Mutating a nanobody against an EthD family reductase

The target is an EthD family reductase from Polyangium.

Target sequence: MYRVTILYPHAEGKRFDLDYYVQKHVPMVRALLGPFGLRSAEVAEGLPRNGAPPPFVVIASMTFDSLEDFQRGMAQHGRQINEDLPSYTDMKPTFQVSRIL

Starting nanobody, numbered sequentially along the chain: QVQLQESGGGLVQPGGSLRLSCAASGFTFSDYNMSWVRQAPGEGREWVSFISADGSRIYYADSVKGRFTIARDNVKNTLYLLMDSLKSDDTAVYYCAKMPDDGEPIFLPYWGQGTQVTVSS

The predicted pose of the binder on its target:
């Protein structure tokens, strides 16, 4: 099992529309990547600590049986998924791929 | 600069064959998984075939299995798609795609300019 983690770093003056992300963007991604072996998708909102903003305002995770499944899905739908980014954020996400032990 | 240049498209009758080529430059070709994707008029892009960096893992969409063959030449930095038993439904622009590596800031394939394949009687 492999995990694709999407990290949206906090930055002053940057926007993240959480309602759109949870209600529109993530459901679209589930529908598009589901046929390509998407097993689960989860969204976590960052919490402030000691009055300071979290390092990441949102952390999202997707789980696939193989990385090739994710890559094939992105080859077909990656443009549509990326073109939706400005609808919810002007942040630049960081991606990490991990093997689940 | 990543450059992908597709060639070998054209007009062919149903049942015919074509061989597509994609010349790659601007990156270490042998380090990257590659795909062919296609886009028919008025439709979204459809993934067609995938080959791993070393050529050991190969996948096809159900619509092309048994008819198309993907190959790569890591010495010549070239990706191929041999298309046999072509049907009208195969009419599309075919794109070579460089799959992203881990740790890239945008996890999105890079696509070439495409080559037109038209299957018509």
């Amino acid at each position: 099992m492999y995990r694709v983690t999407i990290l949206y770093p906090h930055a002053e003056g940057k926007r993240f529309d959480l309602d759109y992300y949870v209600q529109k963007h993530v459901p679209m991604v589930r529908a598009l990547l589901g046929p390509f072996g998407l097993r689960s998708a989860e969204v976590a909102e960052g919490l402030p600590r000691n009055g300071a903003p979290p390092p990441f305002v949102v952390i999202a995770s997707m789980t696939f049986d193989s990385l090739e499944d994710f890559q094939r899905g992105m080859a077909q739908h990656g443009r549509q998924i990326n073109e939706d980014l400005p609808s919810y954020t002007d942040m630049k996400p960081t991606f990490q791929v991990s093997r689940i032990l | 600069q990543v450059q992908l240049q597709e060639s070998g498209g054209g007009l062919v009758q149903p049942g015919g064959s074509l061989r597509l080529s994609c010349a790659a430059s601007g990156f270490t070709f042998s380090d990257y998984n590659m795909s062919w994707v296609r886009q028919a008029p008025g439709e979204g892009r459809e993934w067609v075939s995938f080959i791993s960096a070393d050529g050991s893992r190969i996948y096809y969409a159900d619509s092309v299995k048994g008819r198309f063959t993907i190959a790569r030449d890591n010495v010549k930095n070239t990706l191929y798609l041999l298309m046999d038993s072509l049907k009208s439904d195969d009419t599309a622009v075919y794109y070579c795609a460089k799959m992203p590596d881990d740790g890239e800031p945008i996890f999105l394939p890079y696509w070439g300019q495409g080559t037109q394949v038209t299957v018509s009687s």

All structures and binding effects here are computed predictions, and experiments might show something different.

What happens with L108A, which shortens a leucine in the binder's CDR3? Result: The calculation disfavors it, and the starting design remains the current lead. Leu108 rests against the target's helical residues Gly78 and Asn82. The mutant cannot be placed reliably, but alanine is probably too short to cover the surface that a glycine leaves open.

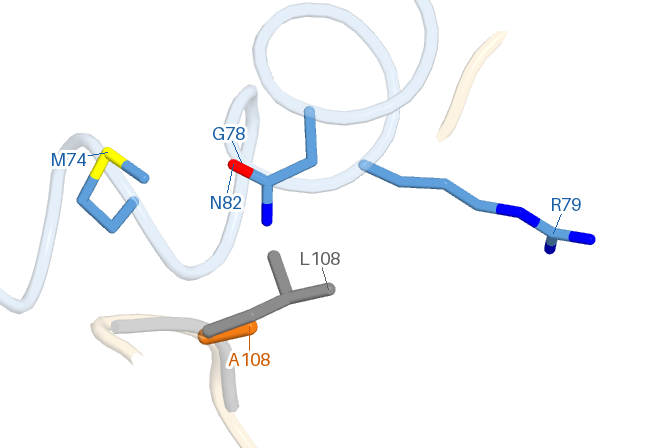
L108A beside target residues Gly78 and Asn82, with the old side chain in gray, the new one in orange and the target's residues in blue. Dashes in these pictures mark polar contacts in a single prediction; a bond that most other predictions lack is treated as absent in the text.

How does R57Y, in CDR2, fare? Result: It is disfavored. The binder's Arg57 forms a salt bridge with the target's Glu68, which a neutral tyrosine cannot do. That is the likely cost, although the mutant's position on the target is uncertain.

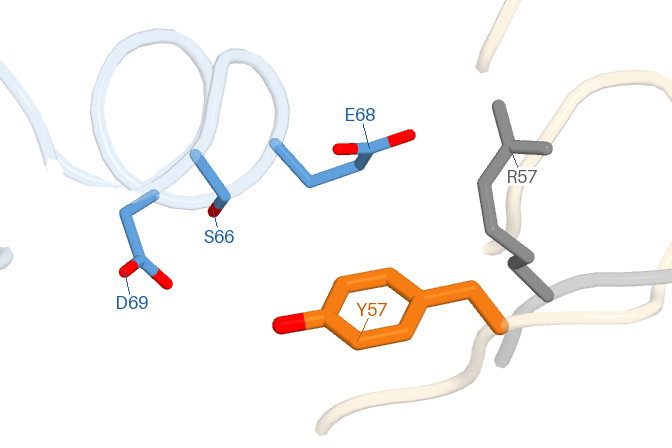
R57Y with target residues Ser66, Glu68 and Asp69.

What does P109I do in CDR3? Result: The calculation has no clear preference, so proline stays. Pro109 touches the target's Met74 and Ala75, whereas isoleucine keeps only Met74. Nearby, the binder's Ile106 gains contact with target Phe70 and Phe95, while its Leu108 leaves Gly78 and Asn82. These shifts may roughly cancel.

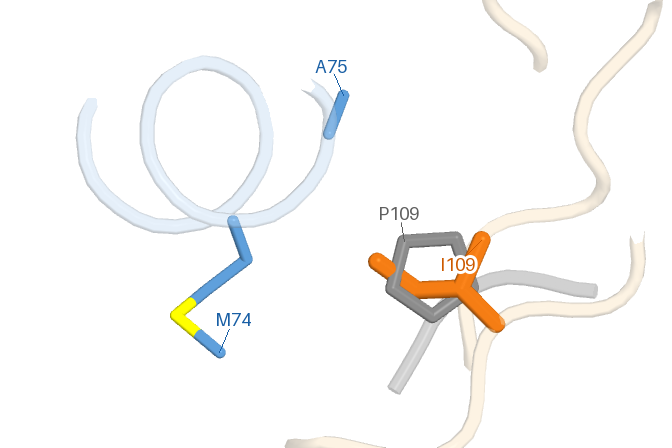
P109I with target residues Met74 and Ala75.

What if F50N puts a small amide in place of a CDR2 ring? Result: This mutant is disfavored. The binder's Phe50 lies across the target's Glu68, Gln71 and Arg72, whose polar tips sit on carbon stems that a ring can lean against. Asparagine presumably covers less of them, though there is no dependable model to check.

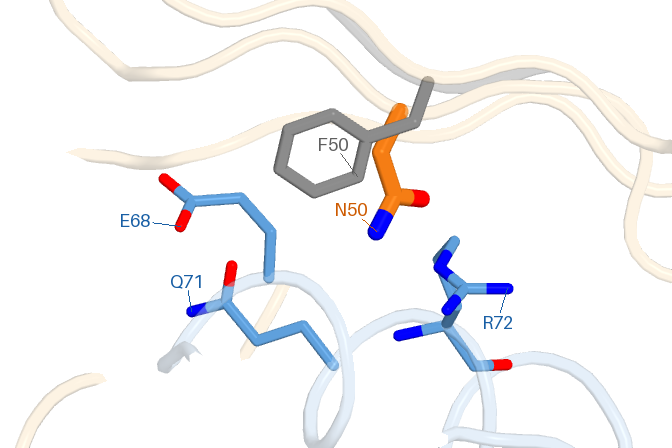
F50N with target residues Glu68, Gln71 and Arg72.

Back in CDR3, what about L108G? Result: The calculation disfavors glycine and gives no trustworthy arrangement for it. With no side chain, it probably gives up leucine's packing against target Gly78 and Asn82, and it may also loosen the loop.

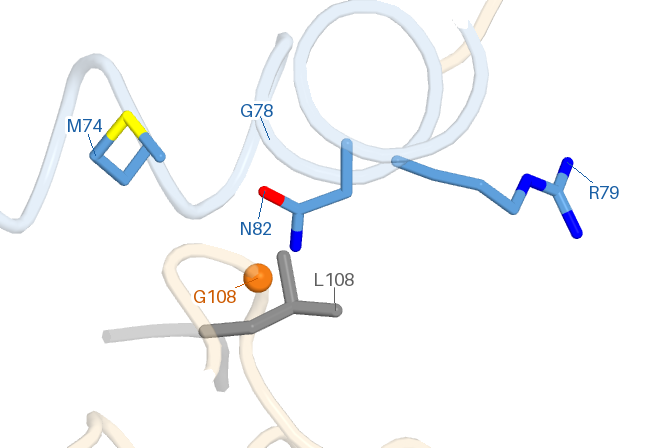
L108G with target residues Gly78 and Asn82.

And L108I, which swaps leucine for its isomer? Result: It too is disfavored. The complex is too uncertain to inspect, but isoleucine is just as large and greasy, and branches closer to the backbone. Together with alanine and glycine, this suggests that the target's Gly78 and Asn82 suit leucine's particular shape and reach.

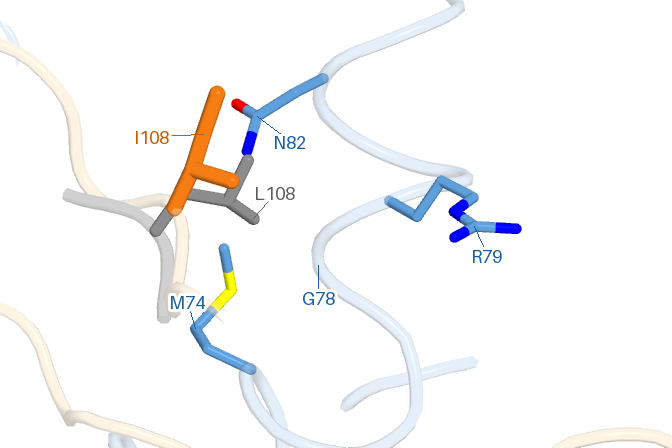
L108I with target residues Gly78 and Asn82.

How does CDR3 respond to M99S? Result: Serine is disfavored relative to the current lead. The binder's Met99 lies against target Gln71 and Ala75. No reliable pose emerges for the mutant, but a short polar side chain seems unlikely to replace that packing.

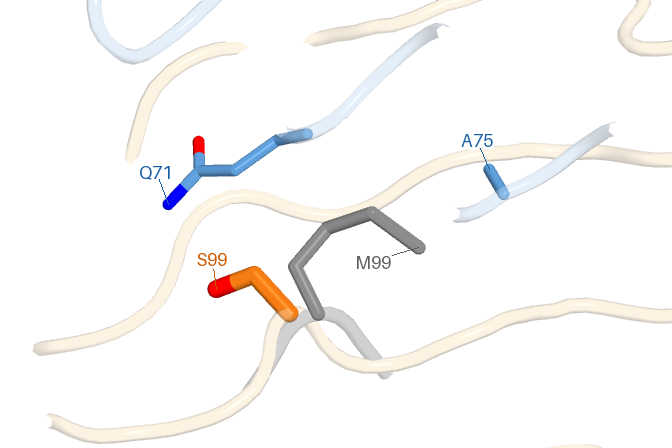
M99S with target residues Gln71 and Ala75.

What comes of enlarging a CDR3 ring with F107W? Result: The calculation rates the two about equally, and phenylalanine is retained. Phe107 meets the target's hydrophobic Phe70 and Val97. Tryptophan's placement is unresolved, so contacts cannot explain the tie.

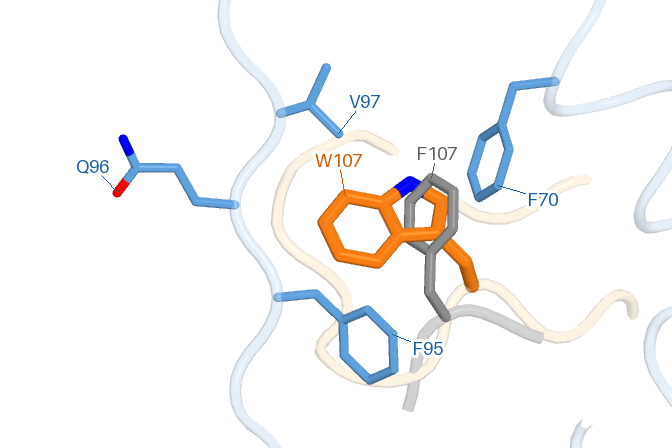
F107W with target residues Phe70, Phe95 and Val97.

What about D102W, elsewhere in CDR3? Result: The calculation favors it, and it becomes the current lead. Asp102 touches only Val97, on a target strand. Tryptophan keeps that contact and also reaches Leu67, Phe70 and Gln71 on a target helix. A broad ring plausibly suits this largely nonpolar patch better than a charged group that prefers water.

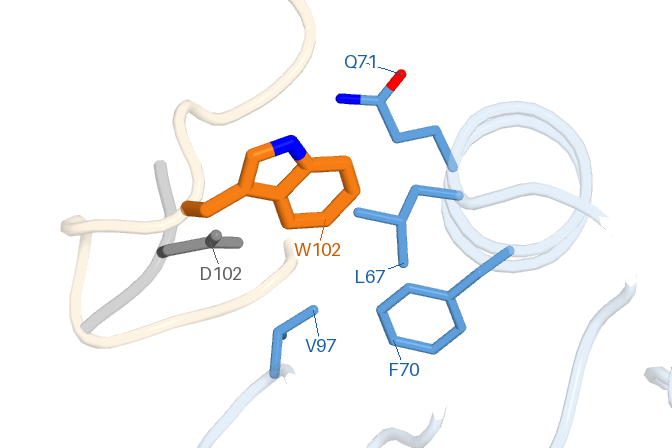
D102W with target residues Leu67, Phe70, Gln71 and Val97.

With Trp102 in place, what does Y59K do in CDR2? Result: It is neither favored nor disfavored, so tyrosine stays. Both side chains lie against the target's Arg72. Lysine adds a salt bridge to target Asp69, but brings its positive charge near Arg72, and the binder's Trp47 loses contact with target Phe36. The costs may offset the gain.

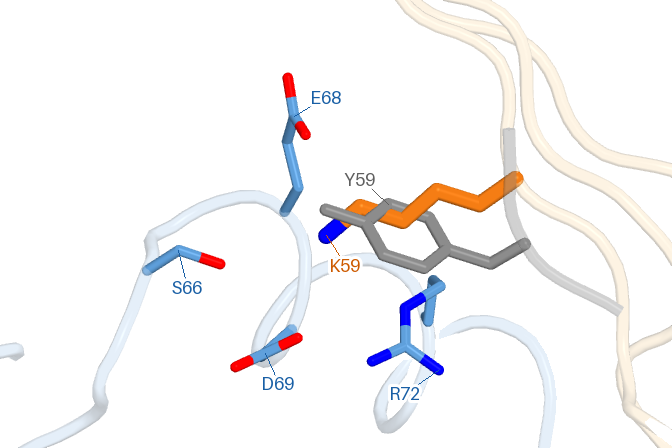
Y59K with target residues Asp69 and Arg72.

How does N33H, in CDR1, compare? Result: Histidine is disfavored by the calculation. The binder's Asn33 hydrogen-bonds to the target's Gln71. A bulkier ring may be unable to match that geometry, though the mutant is not modelled well enough to tell.

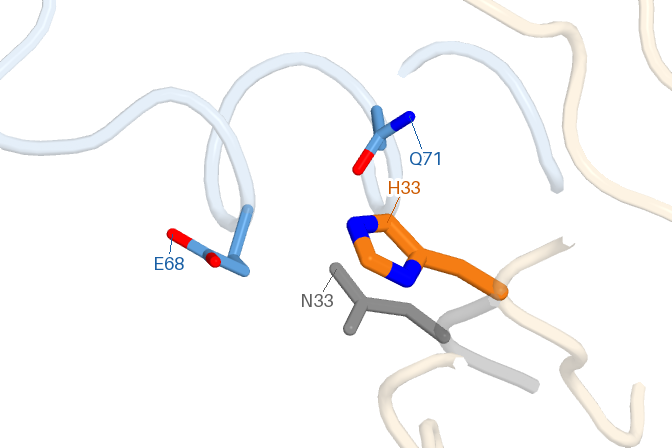
N33H with target residues Glu68 and Gln71.

What if P109Y brings an aromatic ring into CDR3? Result: The mutation is disfavored. In the current lead, Pro109 touches target Ala75. Tyrosine touches both Met74 and Ala75, and the binder's Ile106 picks up target Phe95. These added contacts do not explain the outcome.

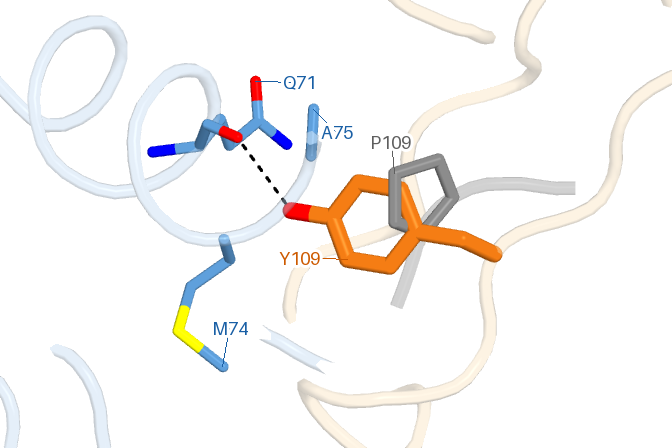
P109Y with target residues Met74 and Ala75.

What is the effect of S52T, which adds a methyl group in CDR2? Result: It is favored and joins D102W in the current lead. Ser52 only grazes the target's Glu68, while threonine settles against it. That closer fit may account for the gain, even though the binder's Pro109 loses contact with target Ala75.

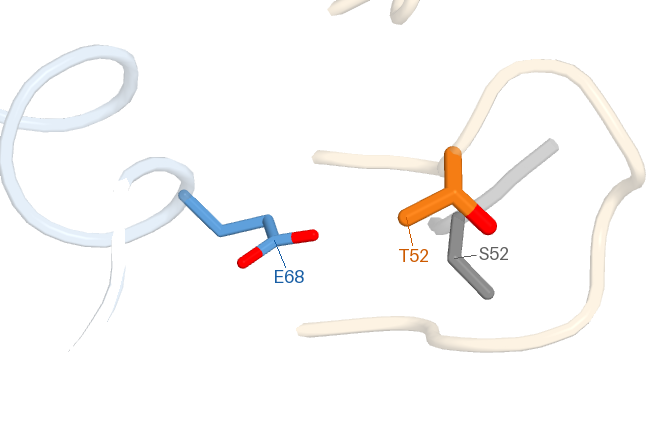
S52T with target residue Glu68.

How does R57Y fare on this updated lead? Result: The calculation strongly disfavors it. The salt bridge to target Glu68 disappears, tyrosine finds no lasting contact in exchange, and the binder's Trp47 parts from target Phe36. Two losses on different backgrounds suggest that the charge pair matters.

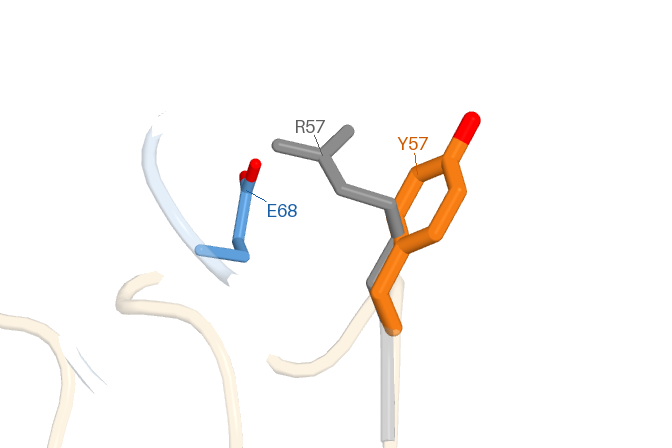
R57Y with target residue Glu68.

What happens when F107L trades a CDR3 ring for a branched chain? Result: Leucine is favored and is carried forward. In the lead it replaces, Phe107 contacts the target's Phe70 and Phe95, and leucine keeps both while adding Val97. Since the larger tryptophan brings no gain, fit probably counts for more than bulk here.

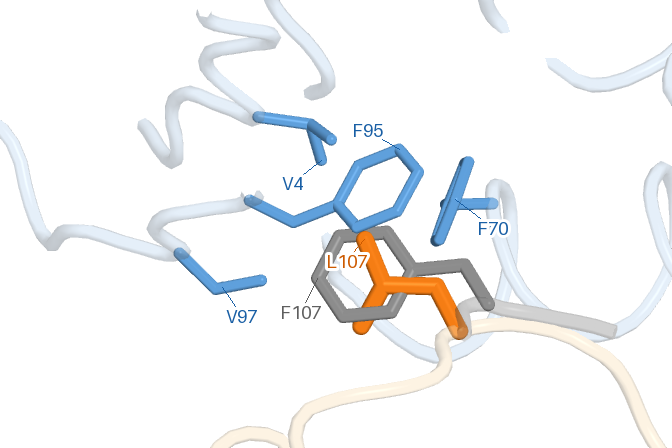
F107L with target residues Phe70, Phe95 and Val97.

What about P109T, two positions along? Result: This mutant is strongly disfavored. Pro109 now rests on target Met74, whereas threonine makes no consistent contact. The binder's Leu107 also loses target Val97, and its Leu108 loses Gly78 and Asn82. Proline may help shape the loop, with isoleucine alone among the replacements compensating well enough through other packing.

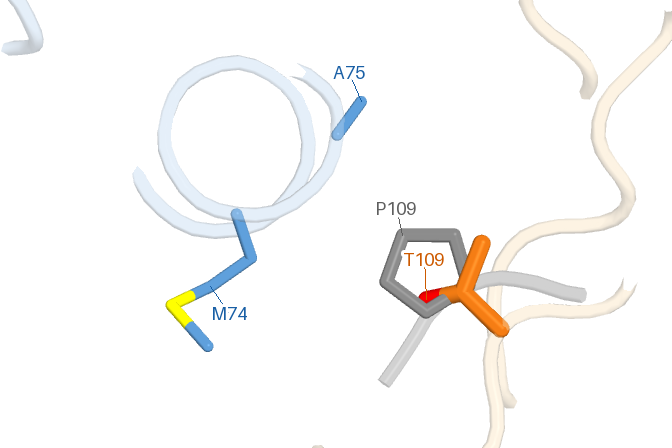
P109T with target residues Met74 and Ala75.

And P100A, at another CDR3 proline? Result: The calculation favors alanine, which enters the current lead. The backbone hydrogen bond from this position to target Gln71 survives. Elsewhere, the binder's framework Trp111 gains a hydrogen bond to the backbone of target Ala75, while its Thr52 loses contact with Glu68. The benefit may be indirect, with a freer backbone letting the binder settle differently.

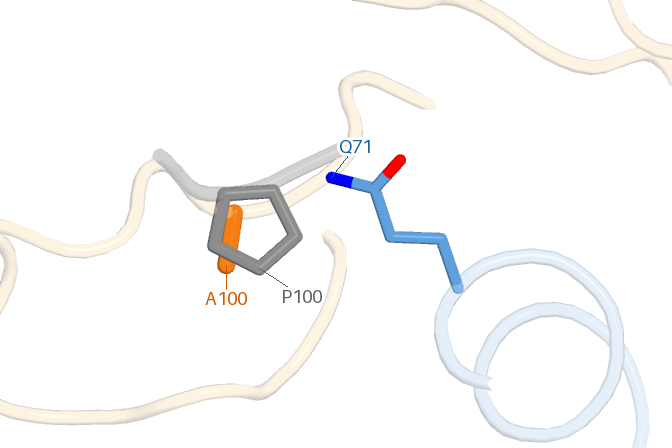
P100A with target residue Gln71.

The best design overall carries S52T, P100A, D102W and F107L. The calculation strongly favors it over the start, and its interface is predicted with confidence.

Final sequence: QVQLQESGGGLVQPGGSLRLSCAASGFTFSDYNMSWVRQAPGEGREWVSFITADGSRIYYADSVKGRFTIARDNVKNTLYLLMDSLKSDDTAVYYCAKMADWGEPILLPYWGQGTQVTVSS

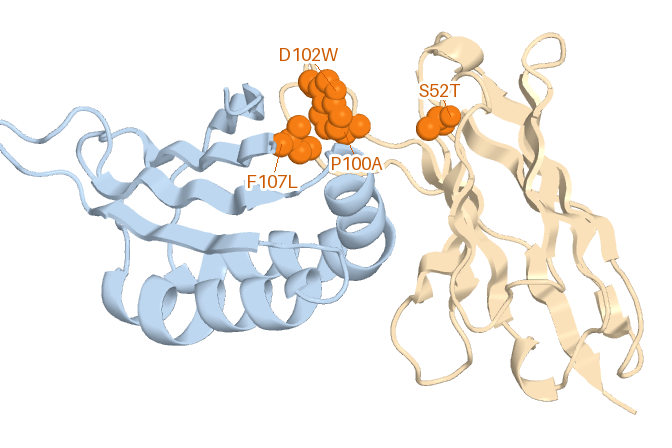
The whole final complex, with the target in pale blue, the binder in pale orange and the side chains that differ from the start as orange spheres.

So what does this target want from a binder? The predictions favor well-fitted hydrophobic side chains in CDR3. Tryptophan at 102 and leucine at 107 cover the target's Leu67, Phe70, Phe95 and Val97. The binder's Met99, Leu108 and Pro109 follow the target's helical surface from Gln71 to Asn82, and alanine is preferred to proline at 100.

Around the target's Glu68, Gln71 and Arg72, the predictions favor polar partners backed by aromatic rings. The binder's Arg57 supplies a positive charge for Glu68, its Asn33 and the backbone of Ala100 hydrogen-bond to Gln71, and its Trp47, Phe50 and Tyr59 lie against Arg72. Threonine is preferred to serine at 52, although its contact does not persist in the final model.

The changes to avoid in the binder, by these predictions, are trading Arg57 for tyrosine or Asn33 for histidine, putting small polar residues at 50 or 99, shortening or rebranching Leu108, and placing tyrosine or threonine at 109. An extra contact or salt bridge does not by itself improve predicted binding, so each mutation is best judged along with what its neighbors gain or lose.